# Designing a nanobody against a *Fulvivirga* IPExxxVDY family protein

The target is an IPExxxVDY family protein from *Fulvivirga*.

Target sequence: MKKTKLIVDFEYDFELLGITSSAKFHKLCWSINQGLHTHLKKIEDHVAHDKTGRDMLIMNAKHEDESCEIYLYKNKSPDNESQLILPELPHFDYVLKIIGRFQTFASEEVLKQLREVKYIEYIAEISIDKLKSKDNFLH

Starting nanobody (numbered sequentially, not by an antibody scheme): EVQLVESGGGQVETGGSLRLSCQASGSTSDITIMAWFRQRPGKEREFVATIDTDLDLITYGSSVKGRFTISRDNAKSTVYLQMNSLKPEDTAVYYCYAYSDSGASWGQGTQVTVSS

A model of the two together, with the target as the first chain:
């Protein structure tokens, strides 16, 4: 039983992919844009909260078109390297969030395409249902 | 909360070995991840190795894979980093990391220096 229950919970109606890459944020954005034909552009830092309630400022970029929204997050906060948006999986350098009408199908196709992108050393789908930190990805 | 104390850092020649230890104390029973990071001179803190404490699933950074080994002592809430075939590029402050229900915890770091 894959991701079939989202009709009643729109807050978590997205997919997450973890990315391991030594590339700097802007280089990775460029590489993803070339591979997916997207227009990820850096936007204002995303505000999330750690387990103690302190604000985390997370560098992020957004692509939006008629069929989807895509966000790229840097896992470590640039202001405080001790703060991670995805602390359960500290080995990922970046997290890609995908929102769209057919997320499961789009997520699989996106993953296939991203495995061909230069500078992505490793990429994997992240199961949101078991993340204690999933609220960090809400805007 | 969780407190982390690293030890075992020091100076070693290229090709040598060191073993780092990290002892966790406090609310250690709900730790789900332990990891090592490092900060090389002039660089951002970077991932080195993780271990999932429930499943003993292990992940390494690409620059250390095959040379470093993470392990843990189940009885002592201690994680180790065995560092072999050390290179000058491995010179860094090494930090222990843990994630638990109380959030992320970091050690103060231990210096590793690899001389030519």
């Amino acid at each position: 039983m894959k991701k079939t229950k989202l009709i009643v919970d729109f807050e978590y109606d997205f997919e997450l992919l973890g990315i391991t890459s030594s590339a700097k944020f802007h280089k990775l954005c460029w590489s993803i844009n070339q591979g997916l034909h997207t227009h990820l552009k850096k936007i204002e830092d995303h505000v999330a909260h750690d387990k103690t309630g302190r604000d985390m400022l997370i560098m992020n970029a957004k692509h939006e078109d008629e069929s989807c929204e895509i966000y790229l997050y840097k896992n470590k906060s640039p202001d405080n390297e001790s703060q991670l948006i995805l602390p359960e999986l500290p080995h990922f350098d970046y997290v890609l969030k995908i929102i769209g009408r057919f997320q499961t199908f789009a997520s699989e196709e996106v993953l296939k395409q991203l495995r061909e992108v230069k500078y992505i050393e490793y990429i994997a789908e992240i199961s949101i249902d078991k993340l204690k930190s999933k609220d960090n990805f809400l805007h | 909360e969780v407190q982390l104390v690293e030890s075992g850092g020091g100076q070693v020649e290229t090709g040598g070995s060191l073993r780092l230890s990290c002892q966790a104390s406090g609310s250690t029973s709900d730790i789900t991840i332990m990891a090592w990071f490092r900060q090389r001179p002039g660089k951002e803190r970077e991932f080195v190795a993780t271990i999932d404490t429930d499943l003993d699933l292990i992940t390494y950074g690409s620059s250390v894979k095959g040379r470093f080994t993470i392990s843990r002592d189940n009885a002592k809430s201690t994680v180790y980093l065995q560092m072999n075939s050390l290179k000058p590029e491995d010179t860094a402050v090494y930090y222990c990391y843990a994630y638990s229900d109380s959030g992320a915890s970091w050690g103060q770091g231990t210096q590793v220096t690899v001389s030519s």

Every structure and outcome described here comes from computation, and none from measurement.

## 1. I33H, Y97K and Y99L

In the starting nanobody, I33 of CDR1 rests on target P90. In CDR3, Y97 also meets P90 and hydrogen-bonds to the target backbone at P87, while Y99 lies against target P87 and E88.

Computed binding goes down, and the candidate cannot be placed reliably. Exchanging nonpolar and aromatic surface for smaller or more polar groups probably suits this proline-containing loop poorly.

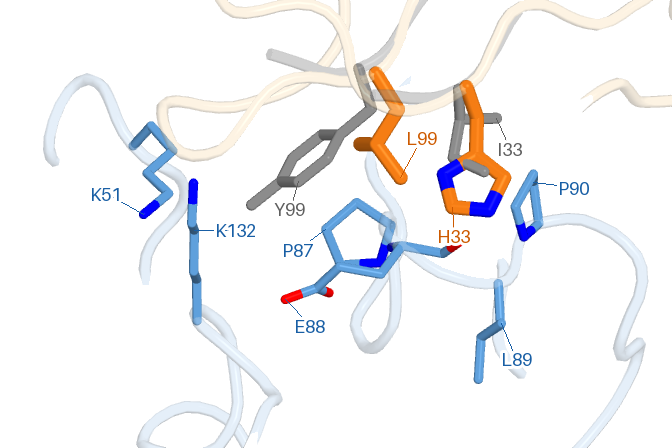
Y99L and I33H overlaid on the earlier pose near target P87, E88 and P90, with old side chains gray, new ones orange and target residues blue. Only one of the repeated predictions is pictured each time, with dashes for its possible hydrogen bonds; a bond that most other predictions lack is treated as absent in the text.

## 2. Y97I and Y99R

This candidate replaces only the two tyrosines facing target P87, E88 and P90. By the model it is less likely to bind than the start, and its position is uncertain. Neither new side chain is aromatic, and isoleucine cannot reproduce the hydrogen bond of Y97; either loss could be responsible.

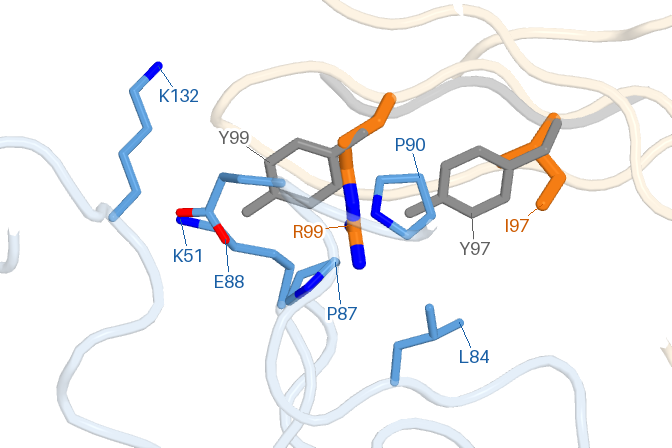
Y99R and Y97I on the earlier pose, beside target P87, E88 and P90.

## 3. T50W and G103Q

Binder T50 in CDR2 grazes target P90 and H91, and G103 in CDR3 grazes target K51. Computed binding falls below that of the start, leaving no dependable complex. Both replacements add bulk, so crowding is a plausible cause.

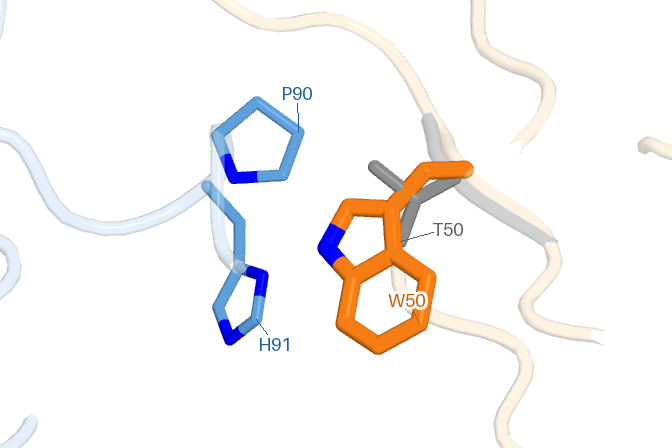
T50W superimposed on the earlier pose near target P90 and H91.

## 4. T59L and Y97I

T59 in CDR2 touches target H91, while binder Y97 engages target P87 and P90. The candidate is predicted to be less likely to bind, so the start remains the current lead. No clear binding mode emerges. The loss of the Y97 ring and hydroxyl is a likely contributor, although T59L may share the blame.

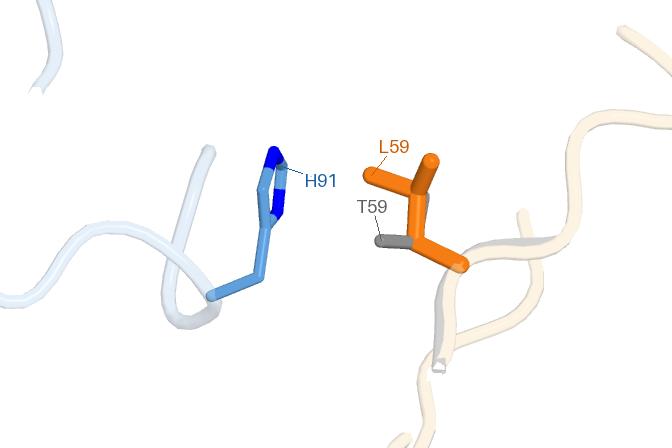
T59L on the earlier pose, next to target H91.

## 5. D54V and L55F

Neither D54 nor L55, both in CDR2, contacts the target consistently. Computed binding goes up, and this candidate becomes the current lead. The replacements remove a negative charge and add an aromatic ring, but neither new residue forms a lasting contact, so the contacts leave the gain unexplained.

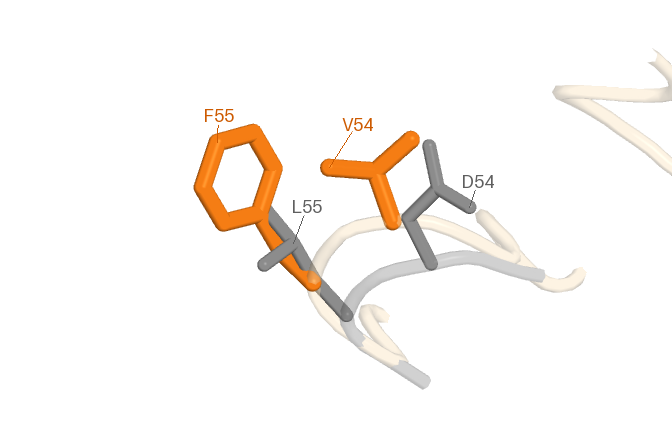
L55F and D54V, with no target residue near enough to draw.

## 6. T32E and A104I

T32 in CDR1 and A104 in CDR3 have no regular partners on the target. The model rates the candidate more likely to bind, and both replacements are kept.

Binder E32 forms a salt bridge with target K132, despite lying near the like-charged target E88. Binder I104 covers target L84 and P87, and Y99 now reaches target K51. Charge pairing and added hydrophobic contact may both contribute.

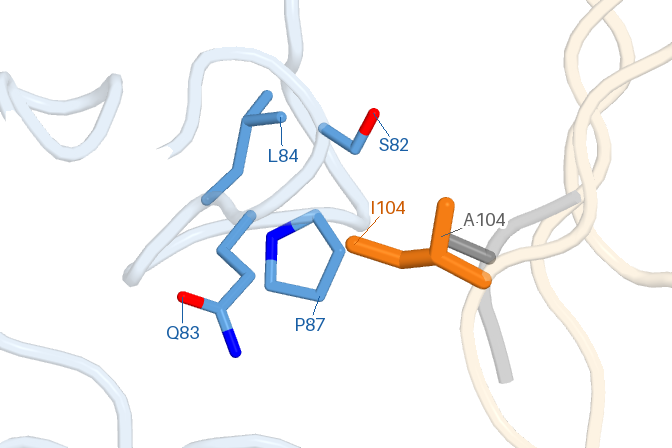
A104I among target S82, Q83, L84 and P87.

## 7. D52S

D52 in CDR2 makes only glancing contact with target E88. This single replacement raises computed binding and joins the current lead. S52 has no persistent target contact, but binder F55 now leans on E88. Removing a carboxylate near that glutamate probably relieves repulsion and lets CDR2 settle closer.

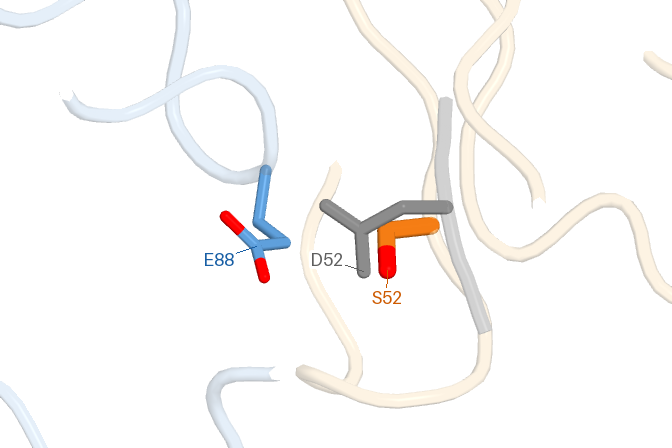
D52S beside target E88.

## 8. E32W and Y97S

Binder E32 pairs with target K132, and Y97 holds target P87 and P90. Computed binding drops sharply, and the candidate is discarded without a trustworthy structure. Tryptophan cannot form the salt bridge, and serine is probably too short to put its hydroxyl where tyrosine does.

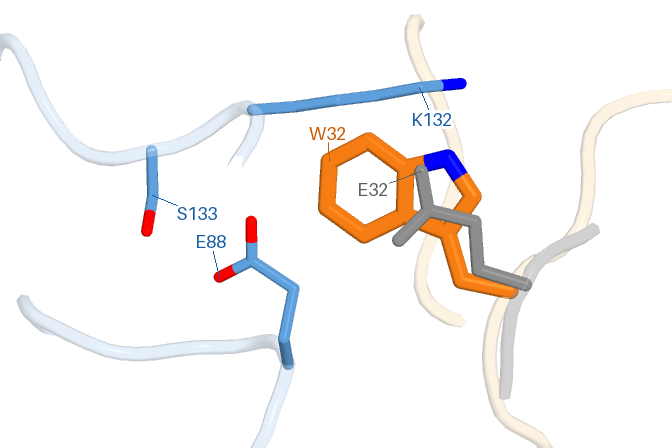
E32W overlaid on the earlier pose near target E88, K132 and S133.

## 9. D30G, I33T and G103E

In CDR1, D30 brushes target K132 and I33 sits against target E88 and P90. G103 in CDR3 lightly touches target K51. Computed binding rises, and all three replacements are carried forward.

T33 keeps the contacts of isoleucine and adds a hydrogen bond to the E88 backbone, whereas G30 and E103 find no stable partner. Binder T50 and L57 now meet target H91, and V54 meets target K130, although binder D101 loses its salt bridge to K132. The new hydrogen bond is an attractive explanation, but its effect is not isolated.

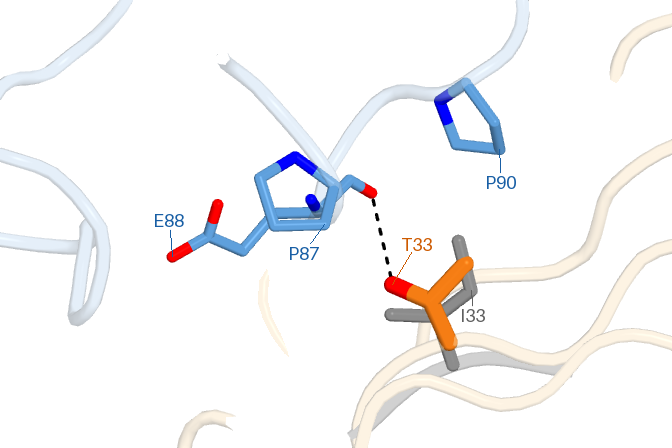
I33T with target P87, E88 and P90.

## 10. F55T

In the current lead, F55 nestles among target E88, L89, K130 and L131. With threonine there, the nanobody is far less likely to bind, by the model, and the lead stands.

T55 no longer engages the target. Binder V54 and L57 also lose their contacts with target K130 and H91, and a new backbone hydrogen bond between binder D101 and target K51 does not compensate. The ring appears to anchor this stretch of CDR2.

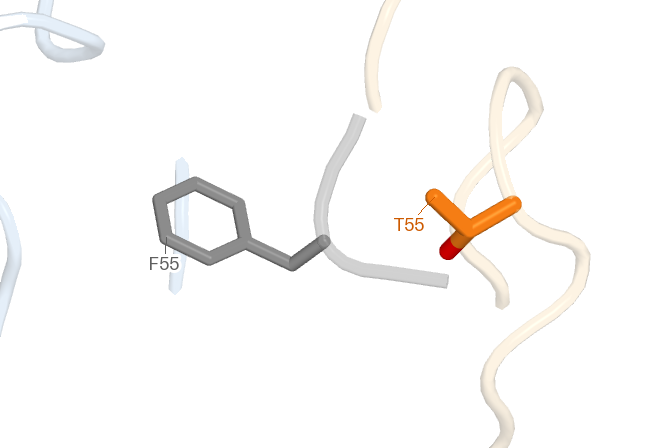
F55T with the old binder laid onto the new pose and no target residue within drawing range.

## 11. V54P, Y97I and Y99W

Binder V54 touches target K130, while Y97 and Y99 cover target P87, E88 and P90. Computed binding falls steeply, and the lead is retained. The model cannot position this candidate with confidence. A constrained CDR2 backbone, the missing Y97 hydrogen bond or the larger ring at 99 could each be at fault.

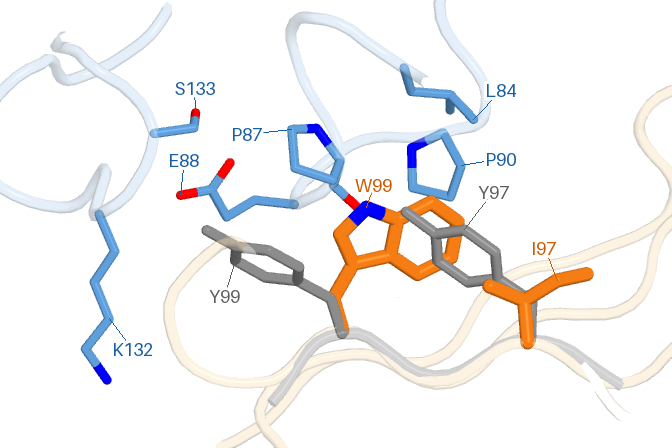
Y99W and Y97I on the earlier pose, near target L84, P87, E88 and P90.

## 12. F55A and Y99L

Binder F55 contacts target E88, L89, K130 and L131, and Y99 contacts target P87 and E88. A large fall in computed binding rules out this candidate.

L99 preserves the tyrosine's contacts, but A55 keeps none of the phenylalanine's. Binder S52 and V54 pick up target E88, yet V54 and L57 let go of target K130 and H91. The resemblance to F55T suggests that the missing ring at 55 is the main cost.

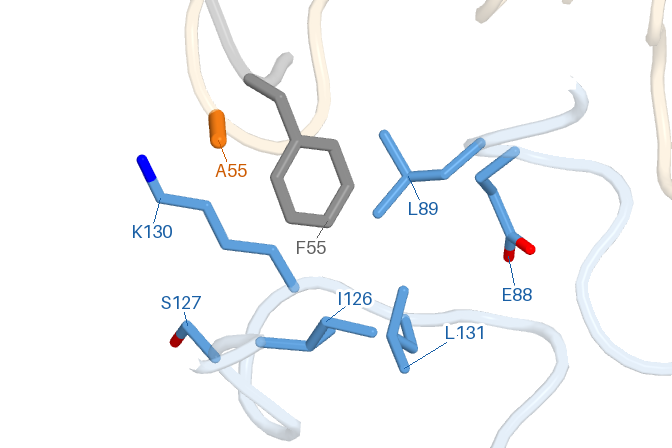
F55A facing target E88, L89, K130 and L131.

## 13. T33R and Y97W

Binder T33 and Y97 hydrogen-bond to the target backbone at E88 and P87, respectively, and both touch target P90. The model finds this candidate much less likely to bind than the current lead and offers no reliable arrangement. Both side chains grow, and they may no longer fit against the loop.

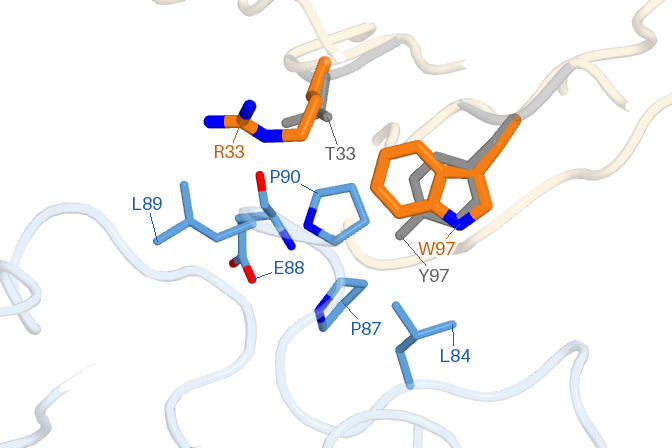
T33R and Y97W superimposed on the earlier pose along target P87 to P90.

## 14. F55L and S102P

Binder F55 spans target E88, L89, K130 and L131, while S102 in CDR3 skims target K51 and K132. Computed binding goes down, and neither replacement is kept.

L55 retains only K130, and binder L57 loses target H91. Binder P102 touches target K51 and D101 forms a salt bridge with it, but these gains seem insufficient to offset leucine's poorer coverage.

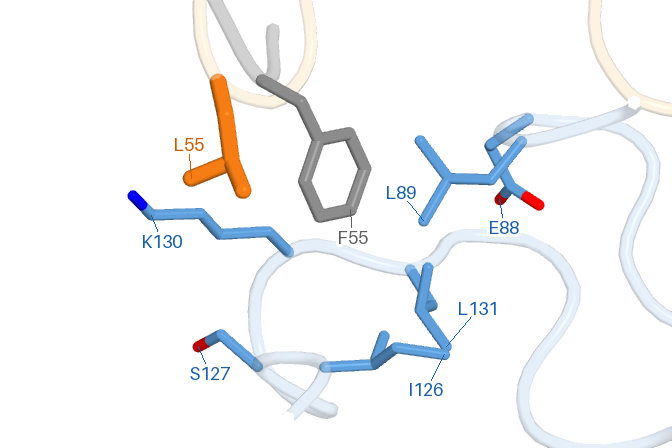
F55L near target E88, L89, K130 and L131.

## 15. F55Y, T59S and S102A

Binder F55 occupies the patch around target L89 and L131, T59 contacts target H91, and S102 lies at the edge of target K51 and K132. Computed binding is essentially unchanged, so the current lead stays.

Y55 keeps target L89, K130 and L131, gives up E88, and hydrogen-bonds to the target backbone at S127. S59 and A102 behave much like their predecessors. Either six-membered ring appears acceptable at 55, with no evident net benefit from the hydroxyl.

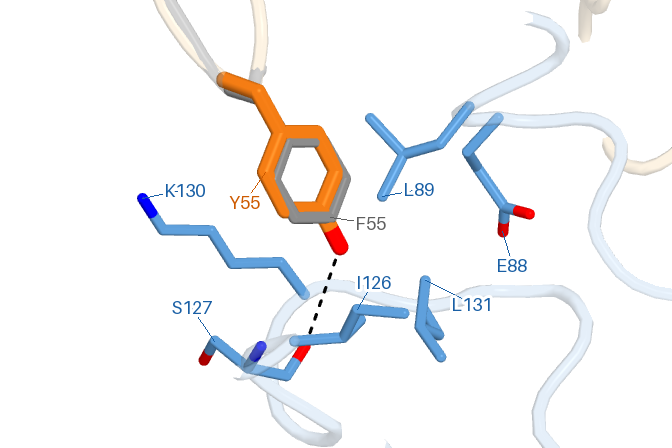
F55Y with target L89, S127, K130 and L131.

## 16. A35W, Y97E and Y99H

A35 in CDR1 just reaches target P90, and the two binder tyrosines lie along target P87, E88 and P90. Computed binding sinks far below that of the lead, with no credible complex. Tryptophan may crowd P90, while glutamate puts a charge in place of the ring that covers the prolines.

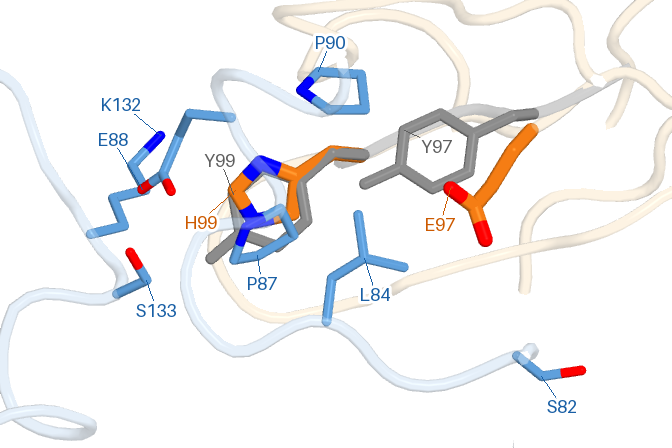
Y99H and Y97E on the earlier pose, beside target P87, E88 and P90.

## 17. A35L and F55T

Binder A35 has marginal contact with target P90, and F55 bridges target E88, L89, K130 and L131. By the model, the candidate is far less likely to bind than the current lead, and its placement is unresolved. F55T alone already causes a large predicted loss, so the effect of A35L is unclear.

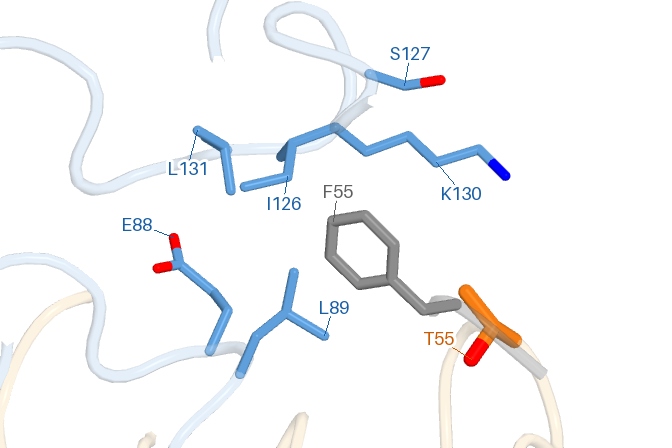
F55T overlaid on the earlier pose near target E88, L89, K130 and L131.

## The resulting design and what the target favors

Candidate 9 is the best overall, with computed binding far above that of the start. It carries D30G, T32E, I33T, D52S, D54V, L55F, G103E and A104I.

Final sequence: EVQLVESGGGQVETGGSLRLSCQASGSTSGIETMAWFRQRPGKEREFVATISTVFDLITYGSSVKGRFTISRDNAKSTVYLQMNSLKPEDTAVYYCYAYSDSEISWGQGTQVTVSS

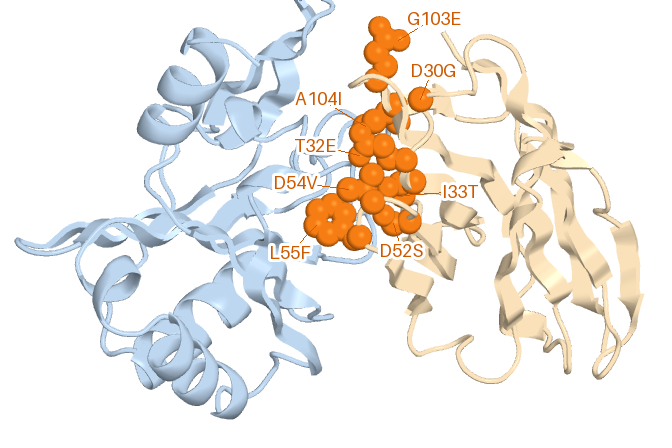
The whole final complex, with the target pale blue, the binder pale orange and side chains that differ from the start as orange spheres.

The confidently predicted interface centers on the target loop from P87 to H91. Binder Y97, Y99, F37 and F47 surround its prolines, while F47, T50, L57 and T59 meet H91. In the framework, E44 and R45 form salt bridges with target K76 and E81, and W106 hydrogen-bonds to the target backbone at S82.

The predictions favor phenylalanine or tyrosine at binder position 55, linking target L89 to K130 and L131, and neutral serine over aspartate at 52, near target E88. On evidence from combined replacements, they also favor an acid at 32 for target K132, a small hydrogen-bond donor at 33 for the E88 backbone, and a hydrophobic side chain at 104 for target L84 and P87.

They disfavor smaller, nonaromatic residues at 55 and the loss of tyrosine at 97 or 99, although neither tyrosine is ever replaced alone. Added bulk at binder positions 33, 35 and 50 likewise appears only in candidates with lower computed binding, which suggests keeping these side chains small around target P90.